Design review of a nanobody against a helix-turn-helix transcriptional regulator

The target is a helix-turn-helix transcriptional regulator, and the binder is a nanobody whose residues are numbered sequentially along the chain.

Target sequence: MKNPIPERLKQARKKAKLSQKSLGESIGMDASSASPRMNQYEKGKHAPDVQTLKLIADELGVPLNYFFCEDESSAELACMIYEMTESERRNLLQH

Starting nanobody, the first current lead: QVQLVETGGGLVQAGGSLRLSCVASGGAFDDYNMGWFRQAPGKERDFVAGISKSGKNTYYQDSVKGRFTISRDNAKNTVYLQMNSLKPEDTAVYYCKATRLLFDVSDGSYRVWGRGTLVTVSS

Predicted complex (target, then binder):
Amino acid sequence: MKNPIPERLKQARKKAKLSQKSLGESIGMDASSASPRMNQYEKGKHAPDVQTLKLIADELGVPLNYFFCEDESSAELACMIYEMTESERRNLLQH
Amino acid sequence: QVQLVETGGGLVQAGGSLRLSCVASGGAFDDYNMGWFRQAPGKERDFVAGISKSGKNTYYQDSVKGRFTISRDNAKNTVYLQMNSLKPEDTAVYYCKATRLLFDVSDGSYRVWGRGTLVTVSS
Repeated sequence: MKNPIPERLKQARKKAKLSQKSLGESIGMDASSASPRMNQYEKGKHAPDVQTLKLIADELGVPLNYFFCEDESSAELACMIYEMTESERRNLLQH
Repeated sequence: QVQLVETGGGLVQAGGSLRLSCVASGGAFDDYNMGWFRQAPGKERDFVAGISKSGKNTYYQDSVKGRFTISRDNAKNTVYLQMNSLKPEDTAVYYCKATRLLFDVSDGSYRVWGRGTLVTVSS
């Protein structure tokens, strides 16, 4: 199994049109360390802890489980479900 | 589910300013990234500006950069569009949008829209 976090992070960040520096600063990193720390996450050299990953998810507007989706269709479904209302999600579970 | 109501539209002379407001109700406003779109007669709805749910990231269409400013006040469940140096080509119905997915703020599939507010810029 491959670690999907680096690829998912890079994809979501680029779709949101954010630089590594900009995203890192948005979640509270110092300006001097934001870009290199985010780059290490995207290269898979350093794994973010869950708390940091939650901050990243919140800033990018993706569900936390998005980062753990091994294939593109699962990642797409995670985002679709996240955008649904609670009522819509409950309806899927019932039917 | 969030409901959106836009206000602040009106008639203004070229070079003038307007501030649009979009008030959200019925949902957790701080979970939503917010955007402004506009639709001129006979044209498609076009992206104007967007702001992340944290307020830390803003996005602008090239034609409005430097003239328009998007902001949000989460305490009032409101997103604003300050429009300066208005031109006749800015004439359109302006719509507010809410989405939980930041990368959909300029685009999207599932989204909540307001009813729109008309801005007319006279020459």

No protein described here was made or tested in a laboratory; the structures and the effects on binding are all computed predictions.

The first variant carried Thr99Leu, near the start of the nanobody's CDR3 loop. Thr99 hydrogen-bonded to the target's Glu83, a helix residue. With leucine there, the modelled interaction got weaker, and the current lead stayed as it was. The model gave no dependable placement for the variant, so its contacts cannot be read. A likely reason is that leucine is nonpolar and cannot replace threonine's hydrogen bond to an acidic residue.

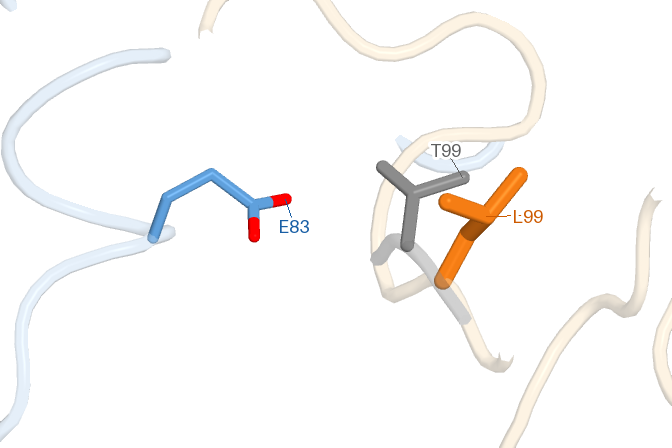
Close-up of Thr99Leu, with the old side chain in gray, the new one in orange and the target's Glu83 in blue. Only one of the repeated predictions is pictured each time, with dashes for its possible hydrogen bonds; some don't hold up in repeat predictions, and the text doesn't count them.

Next came Lys56Ser in CDR2. The side chain of Lys56 hydrogen-bonded to the backbone of the target's Ser26 and lay against that residue. The modelled interaction weakened again, so lysine was kept. No trustworthy pose came out for this variant either. Serine is much shorter than lysine, and it probably could not reach as far to hold the same contact.

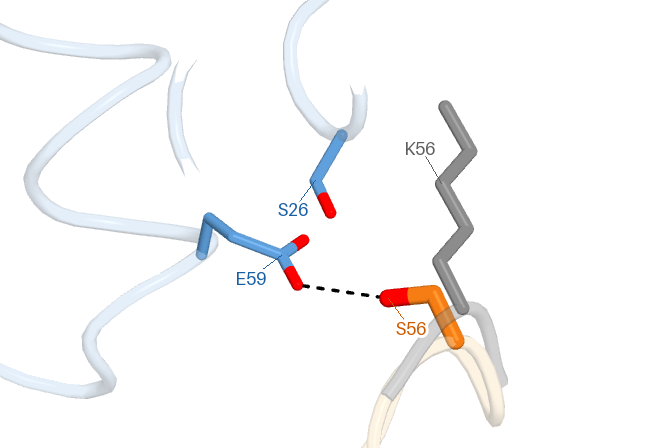
Close-up of Lys56Ser beside the target's Ser26 and Glu59.

The following variant joined two CDR3 edits, Arg100Ile + Leu102Thr. Arg100 was a busy residue: its side chain hydrogen-bonded to the backbone of Tyr82 and packed against Tyr82 and Glu83, its own backbone hydrogen-bonded to Glu83, and its positive charge sat close to the target's Arg89. Leu102 packed on Ala16 and Leu60 and shared a backbone-to-backbone hydrogen bond with Leu60. The pair made the modelled interaction weaker, and neither edit was carried forward. The variant's position on the target was uncertain. Isoleucine cannot hydrogen-bond through its side chain, and threonine offers less nonpolar surface than leucine, so either change could have contributed; the pair does not show which mattered more.

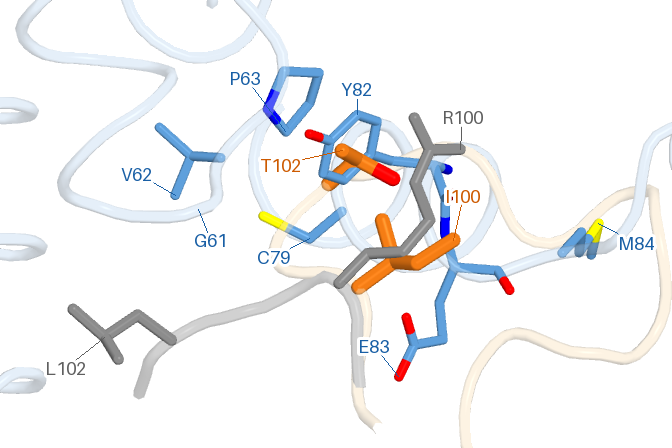
Close-up of Arg100Ile + Leu102Thr, laid onto the earlier design's pose, near the target's Gly61, Val62, Pro63, Cys79, Tyr82, Glu83 and Met84.

Leu101Ile tested the CDR3 position between those two. Leu101 packed on three residues of one target helix, Cys79, Tyr82 and Glu83. Although isoleucine is just as greasy and has the same number of atoms, the modelled interaction became weaker and the lead did not change. With no clear pose to inspect, the likeliest explanation is shape: isoleucine branches closer to the backbone, which may suit this spot less well than leucine's form.

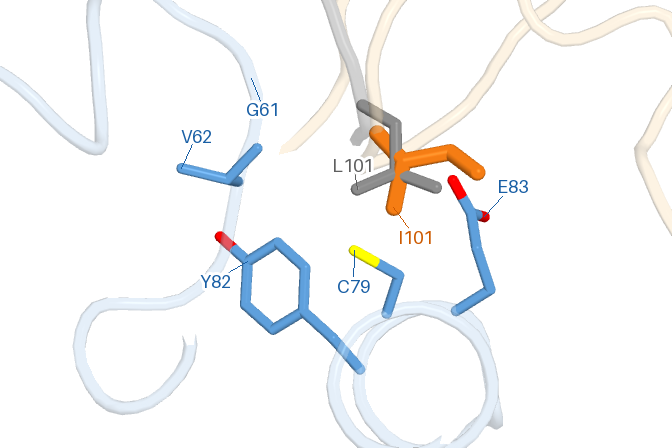
Close-up of Leu101Ile near the target's Gly61, Val62, Cys79, Tyr82 and Glu83.

Leu101Val was then tried at the same position, again replacing the leucine that lay against Cys79, Tyr82 and Glu83. This time the modelled interaction became much stronger, and Val101 was carried forward. The listed contacts do not fully explain the gain, since the leucine's packing was no longer seen and the backbone of Val101 instead hydrogen-bonded to Glu83. Valine is smaller than both leucine and isoleucine, so the site may simply favor a compact nonpolar side chain.

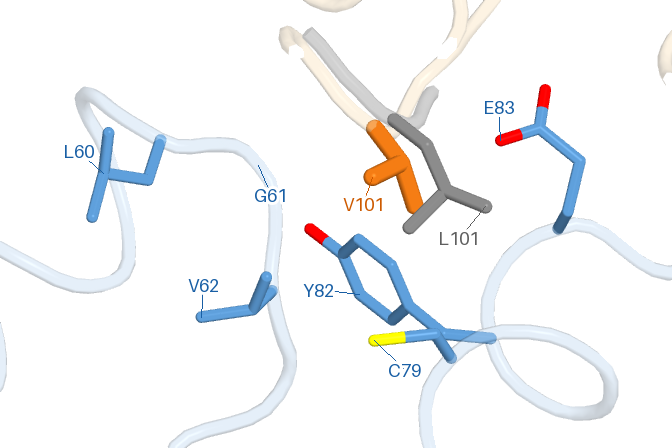
Close-up of Leu101Val near the target's Leu60, Gly61, Val62, Cys79, Tyr82 and Glu83.

Thr99Arg returned to the first position, where Thr99 now made only a marginal contact with Glu83. On paper, a positive arginine facing a negative glutamate looks attractive. Yet the modelled interaction was much weaker than the current lead's, and threonine stayed. The variant had no reliable pose, so a salt bridge can be neither confirmed nor excluded. Arginine is far bulkier than threonine, and its size may have cost more than its charge could repay.

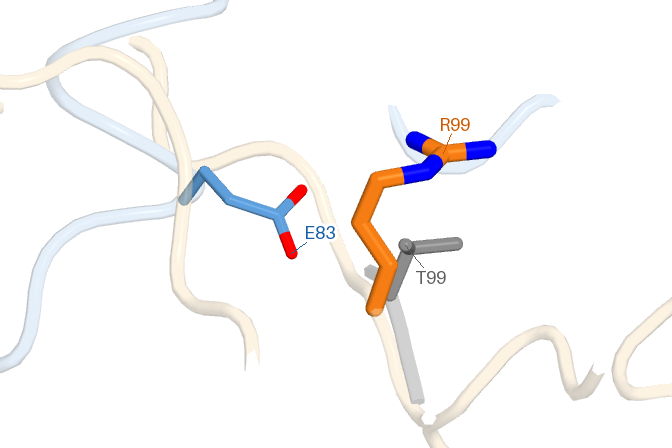
Close-up of Thr99Arg, laid onto the earlier design's pose, beside the target's Glu83.

Two loops changed together in Asn57Gln + Phe103Val. In CDR2, Asn57 packed on the target's Leu18 and hydrogen-bonded to Ser26 and Glu59; in CDR3, Phe103 packed on Ala12, Lys15 and Ala16. The modelled interaction got much weaker, and both original residues were retained. The model could not place this variant with confidence. Valine lacks phenylalanine's broad aromatic surface, while glutamine is longer than asparagine, but the loss cannot be assigned to either edit.

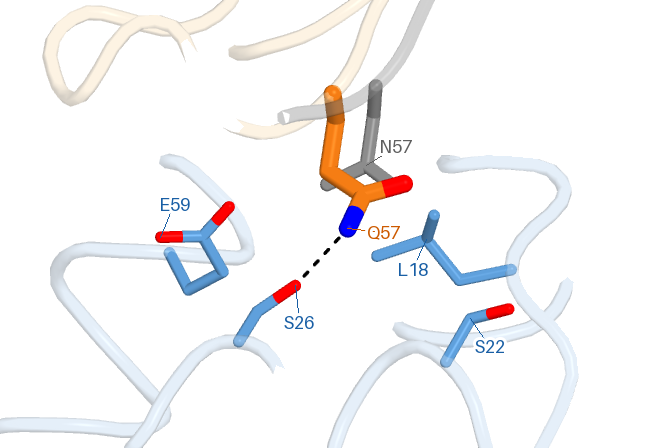
Close-up of the Asn57Gln edit near the target's Leu18, Ser22, Ser26 and Glu59.

Another pair followed, Tyr59Asn + Tyr110Asp. The side chain of Tyr59, in CDR2, hydrogen-bonded to the backbone of Ala16 and packed on that residue, whereas Tyr110, in CDR3, had no lasting contact with the target. The outcome was a much weaker modelled interaction, and the lead was unchanged. No pose was firm enough to show what replaced the old contacts. Asparagine has no aromatic ring with which to cover Ala16, which may be part of the reason, though the edit at 110 could also have contributed.

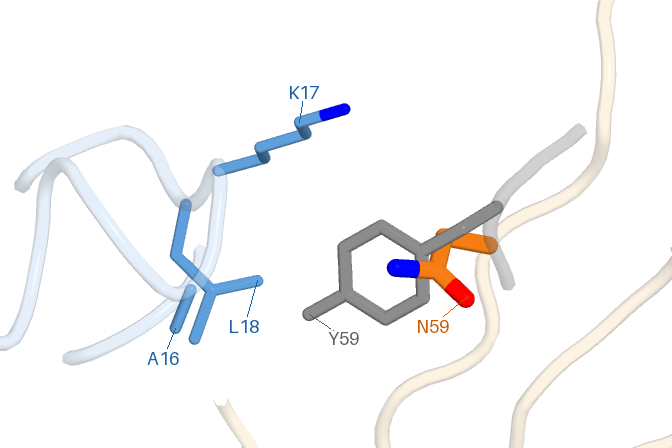
Close-up of the Tyr59Asn edit near the target's Ala16, Lys17 and Leu18.

Tyr59Asp changed that CDR2 tyrosine alone, putting at risk the same hydrogen bond and packing at Ala16. The modelled interaction was again much weaker, and Tyr59 remained. The binding pose was unresolved here too. Aspartate is small, charged and without a ring, so it was probably a poor substitute for tyrosine against an alanine. This single edit shows that position 59 is sensitive by itself, though it does not settle how much the 110 edit mattered in the earlier pair.

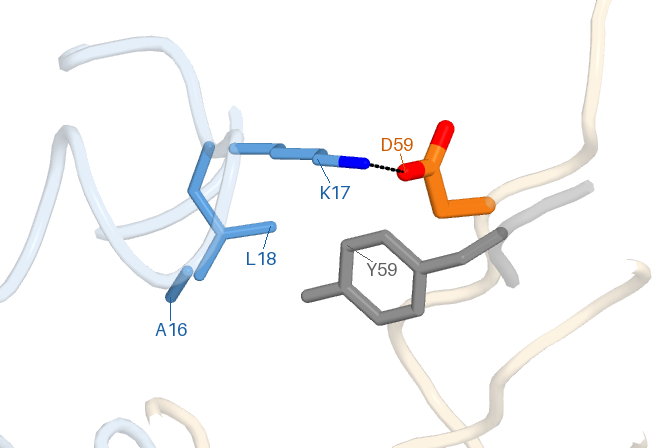
Close-up of Tyr59Asp near the target's Ala16, Lys17 and Leu18.

Lys56Ser + Tyr110Pro revisited two positions. Lys56 still hydrogen-bonded to the backbone of Ser26 and packed on it, and Tyr110 still lacked a steady partner. The modelled interaction came out weaker than the current lead's, so neither edit was kept. Here the contacts were visible: Ser56 still lay against Ser26 but without the hydrogen bond, and Pro110 only grazed Glu88. The missing hydrogen bond is a plausible cause, in keeping with the earlier loss from Lys56Ser alone, but the share due to proline is unknown.

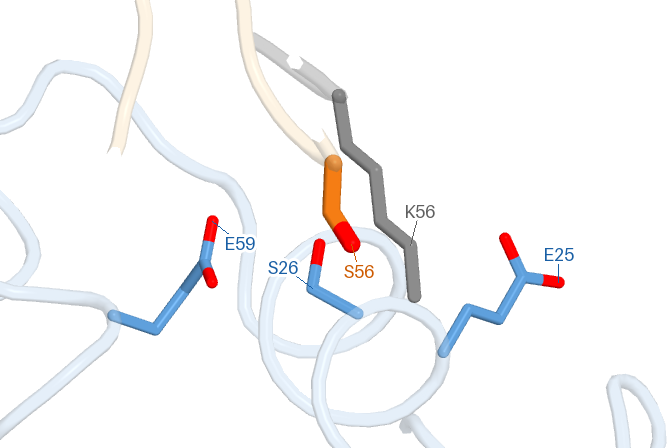
Close-up of the Lys56Ser edit near the target's Glu25, Ser26 and Glu59.

Phe103Leu tested the aromatic CDR3 residue that packed on Ala12, Lys15 and Ala16. The modelled interaction became much weaker, and phenylalanine was retained. Leu103 kept no stable contact with the target. Elsewhere, Lys53 exchanged its hydrogen bond to the backbone of Asp58 for a salt bridge with the same residue, Val101 packed on Cys79, and Leu102 formed a backbone-to-backbone hydrogen bond with Gly61; Tyr59 lost its packing on Ala16, and Arg100 its packing on Glu83. Leucine is nonpolar but has no flat ring, so the aromatic surface was probably what this site missed.

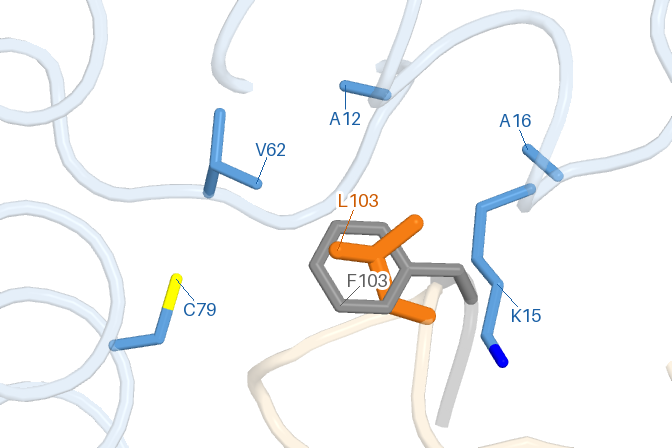
Close-up of Phe103Leu near the target's Ala12, Lys15, Ala16, Val62 and Cys79.

In CDR2, Ser54Tyr replaced a small serine that hydrogen-bonded to Glu59. The modelled interaction fell to much weaker than the lead's, and Ser54 stayed in place. No settled pose was available to show where the new ring went. Tyrosine can also hydrogen-bond, so its much larger size is the more likely problem.

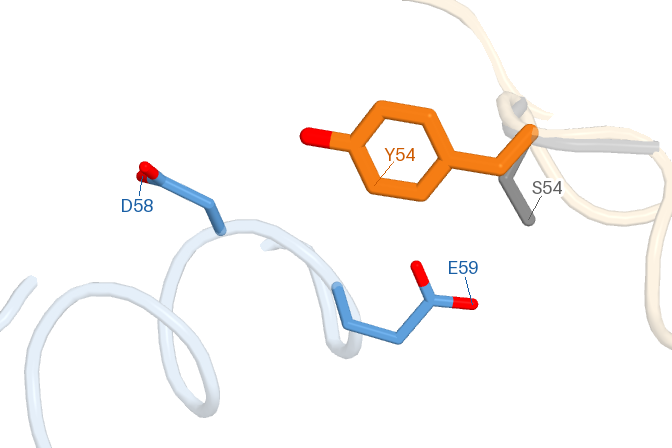
Close-up of Ser54Tyr, laid onto the earlier design's pose, near the target's Asp58 and Glu59.

Ser52Tyr made the same kind of substitution two residues earlier in CDR2, where Ser52 had only slight contact with Glu59. Once more the modelled interaction was much weaker, and the serine was kept. The pose was too uncertain to interpret in detail. Since serine contributed little contact of its own, the bulk of tyrosine probably did more harm than the loss of serine.

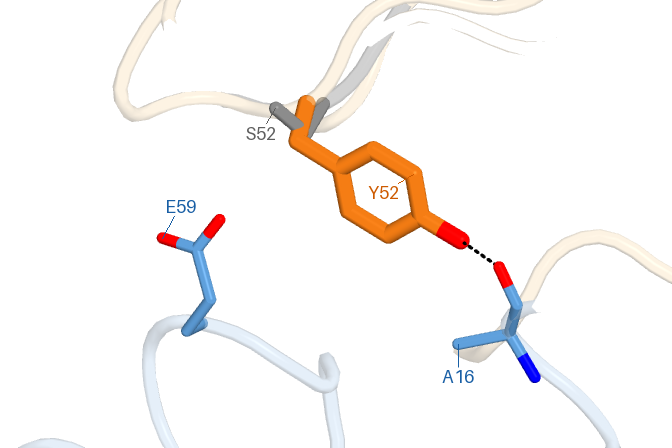
Close-up of Ser52Tyr near the target's Ala16 and Glu59.

Val101Asn put a polar side chain at the position that had become valine, whose backbone hydrogen-bonded to Glu83. The result was a much weaker modelled interaction, and Val101 stayed. The model again offered no dependable view of the contacts. Asparagine is both larger and more polar than valine, and its polarity may be poorly matched to a site near Cys79.

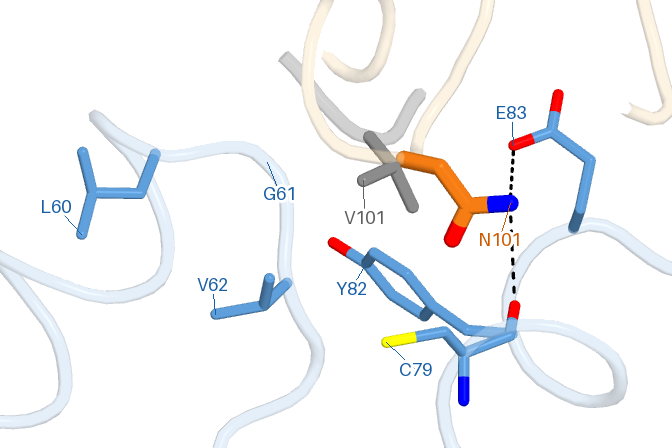
Close-up of Val101Asn near the target's Leu60, Gly61, Val62, Cys79, Tyr82 and Glu83.

Asp104Tyr addressed a CDR3 aspartate whose negative charge sat close to the target's Glu83, also negative. The modelled interaction became much stronger, and Tyr104 joined the current lead. The new residue packed on Cys79 and Glu83, while Arg100 gained a hydrogen bond to Tyr82 and Val101 came to pack on Cys79. Removing a like-charge clash and adding an aromatic surface in its place offers a simple explanation.

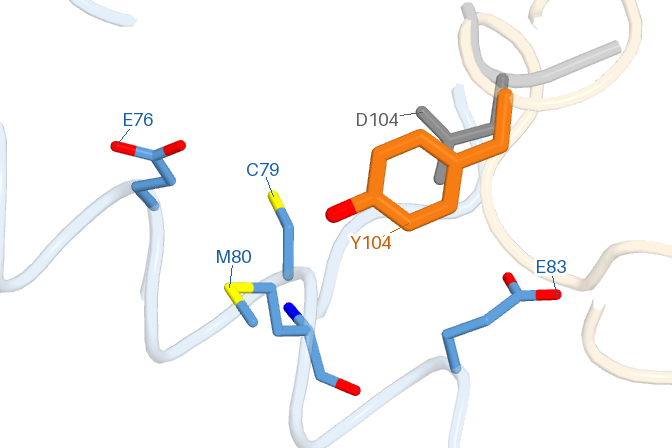
Close-up of Asp104Tyr near the target's Glu76, Cys79, Met80 and Glu83.

Phe103Tyr + Tyr104Trp altered two neighboring aromatics. Phe103 packed on Ala12, Lys15, Ala16 and Val62, and Tyr104 on Cys79 and Glu83. Together the edits left the modelled interaction much weaker, and both were dropped. Tyr103 packed only on Lys15, Trp104 had no steady contact, and Arg100 lost its hydrogen bond to Tyr82. Tyrosine's added hydroxyl may fit badly among the alanines and valine, and tryptophan may be too large, but the two effects were not separated.

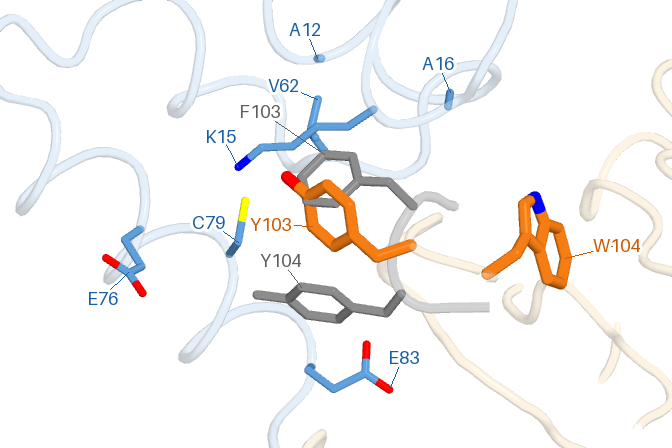
Close-up of Phe103Tyr + Tyr104Trp near the target's Ala12, Lys15, Ala16, Val62, Glu76, Cys79 and Glu83.

Asn57Ile + Arg111Gly combined a CDR2 edit with one at the end of CDR3. Asn57 packed on Leu18 and hydrogen-bonded to Ser26 and Glu59; Arg111 packed on Glu83 and formed a salt bridge with Glu88. The modelled interaction got stronger, and both edits were carried forward. Ile57 packed on Leu18, Ser26 and Glu59, Gly111 made only light contact with Glu83, and Thr99 now packed on Glu83. Isoleucine's nonpolar surface suits Leu18, which may have helped offset the lost polar contacts, but the pair does not reveal which edit produced the gain.

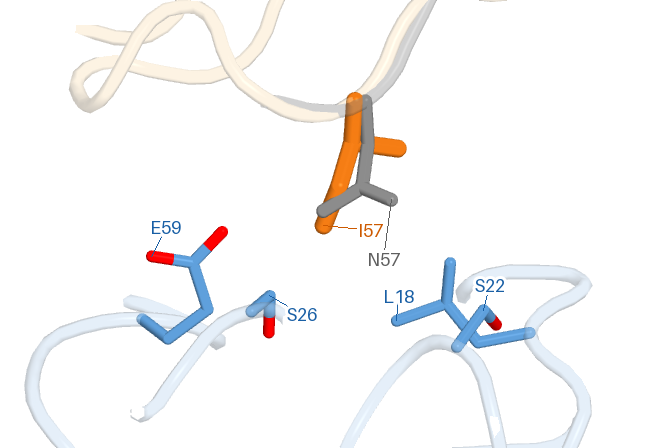
Close-up of the Asn57Ile edit near the target's Leu18, Ser22, Ser26 and Glu59.

That variant is the best design overall, with a modelled interaction much stronger than the starting nanobody's. It differs from the start by Asn57Ile, Leu101Val, Asp104Tyr and Arg111Gly.

Final nanobody: QVQLVETGGGLVQAGGSLRLSCVASGGAFDDYNMGWFRQAPGKERDFVAGISKSGKITYYQDSVKGRFTISRDNAKNTVYLQMNSLKPEDTAVYYCKATRVLFYVSDGSYGVWGRGTLVTVSS

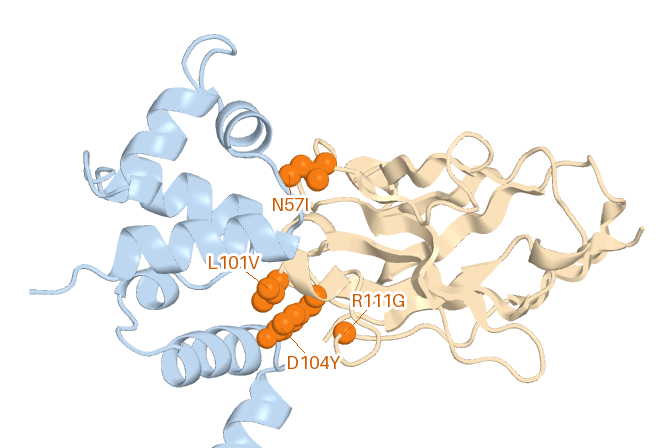
The whole final complex, with the target in pale blue, the nanobody in pale orange and the side chains that differ from the start as orange spheres.

For this target, the predictions favor a nanobody that grips with both CDR2 and CDR3. In CDR2, they favor a long lysine at 56 to reach the backbone of Ser26, and a tyrosine at 59 to cover Ala16 and hydrogen-bond to its backbone. Positions 52 and 54 are best kept small, since tyrosine was costly at each. Isoleucine at 57 is promising beside Leu18, but it was tested only together with Arg111Gly, so glycine at 111 carries the same doubt.

In CDR3, the predictions favor threonine at 99 over leucine or arginine, even though Glu83 is nearby. Position 101 wants compact, nonpolar valine: leucine, isoleucine and asparagine all ranked below it. Position 103 wants phenylalanine; leucine alone was much worse, and valine and tyrosine also appeared in weaker variants, though alongside other edits. At 104, tyrosine was far better than aspartate, so a negative charge facing Glu83 is best avoided; tryptophan there was tried only with a change at 103. Arg100 and Leu102 make several contacts and look worth keeping, but they were only changed together. Tyr110 packs on Met80 in the final model, and its own importance remains open because it was never changed alone.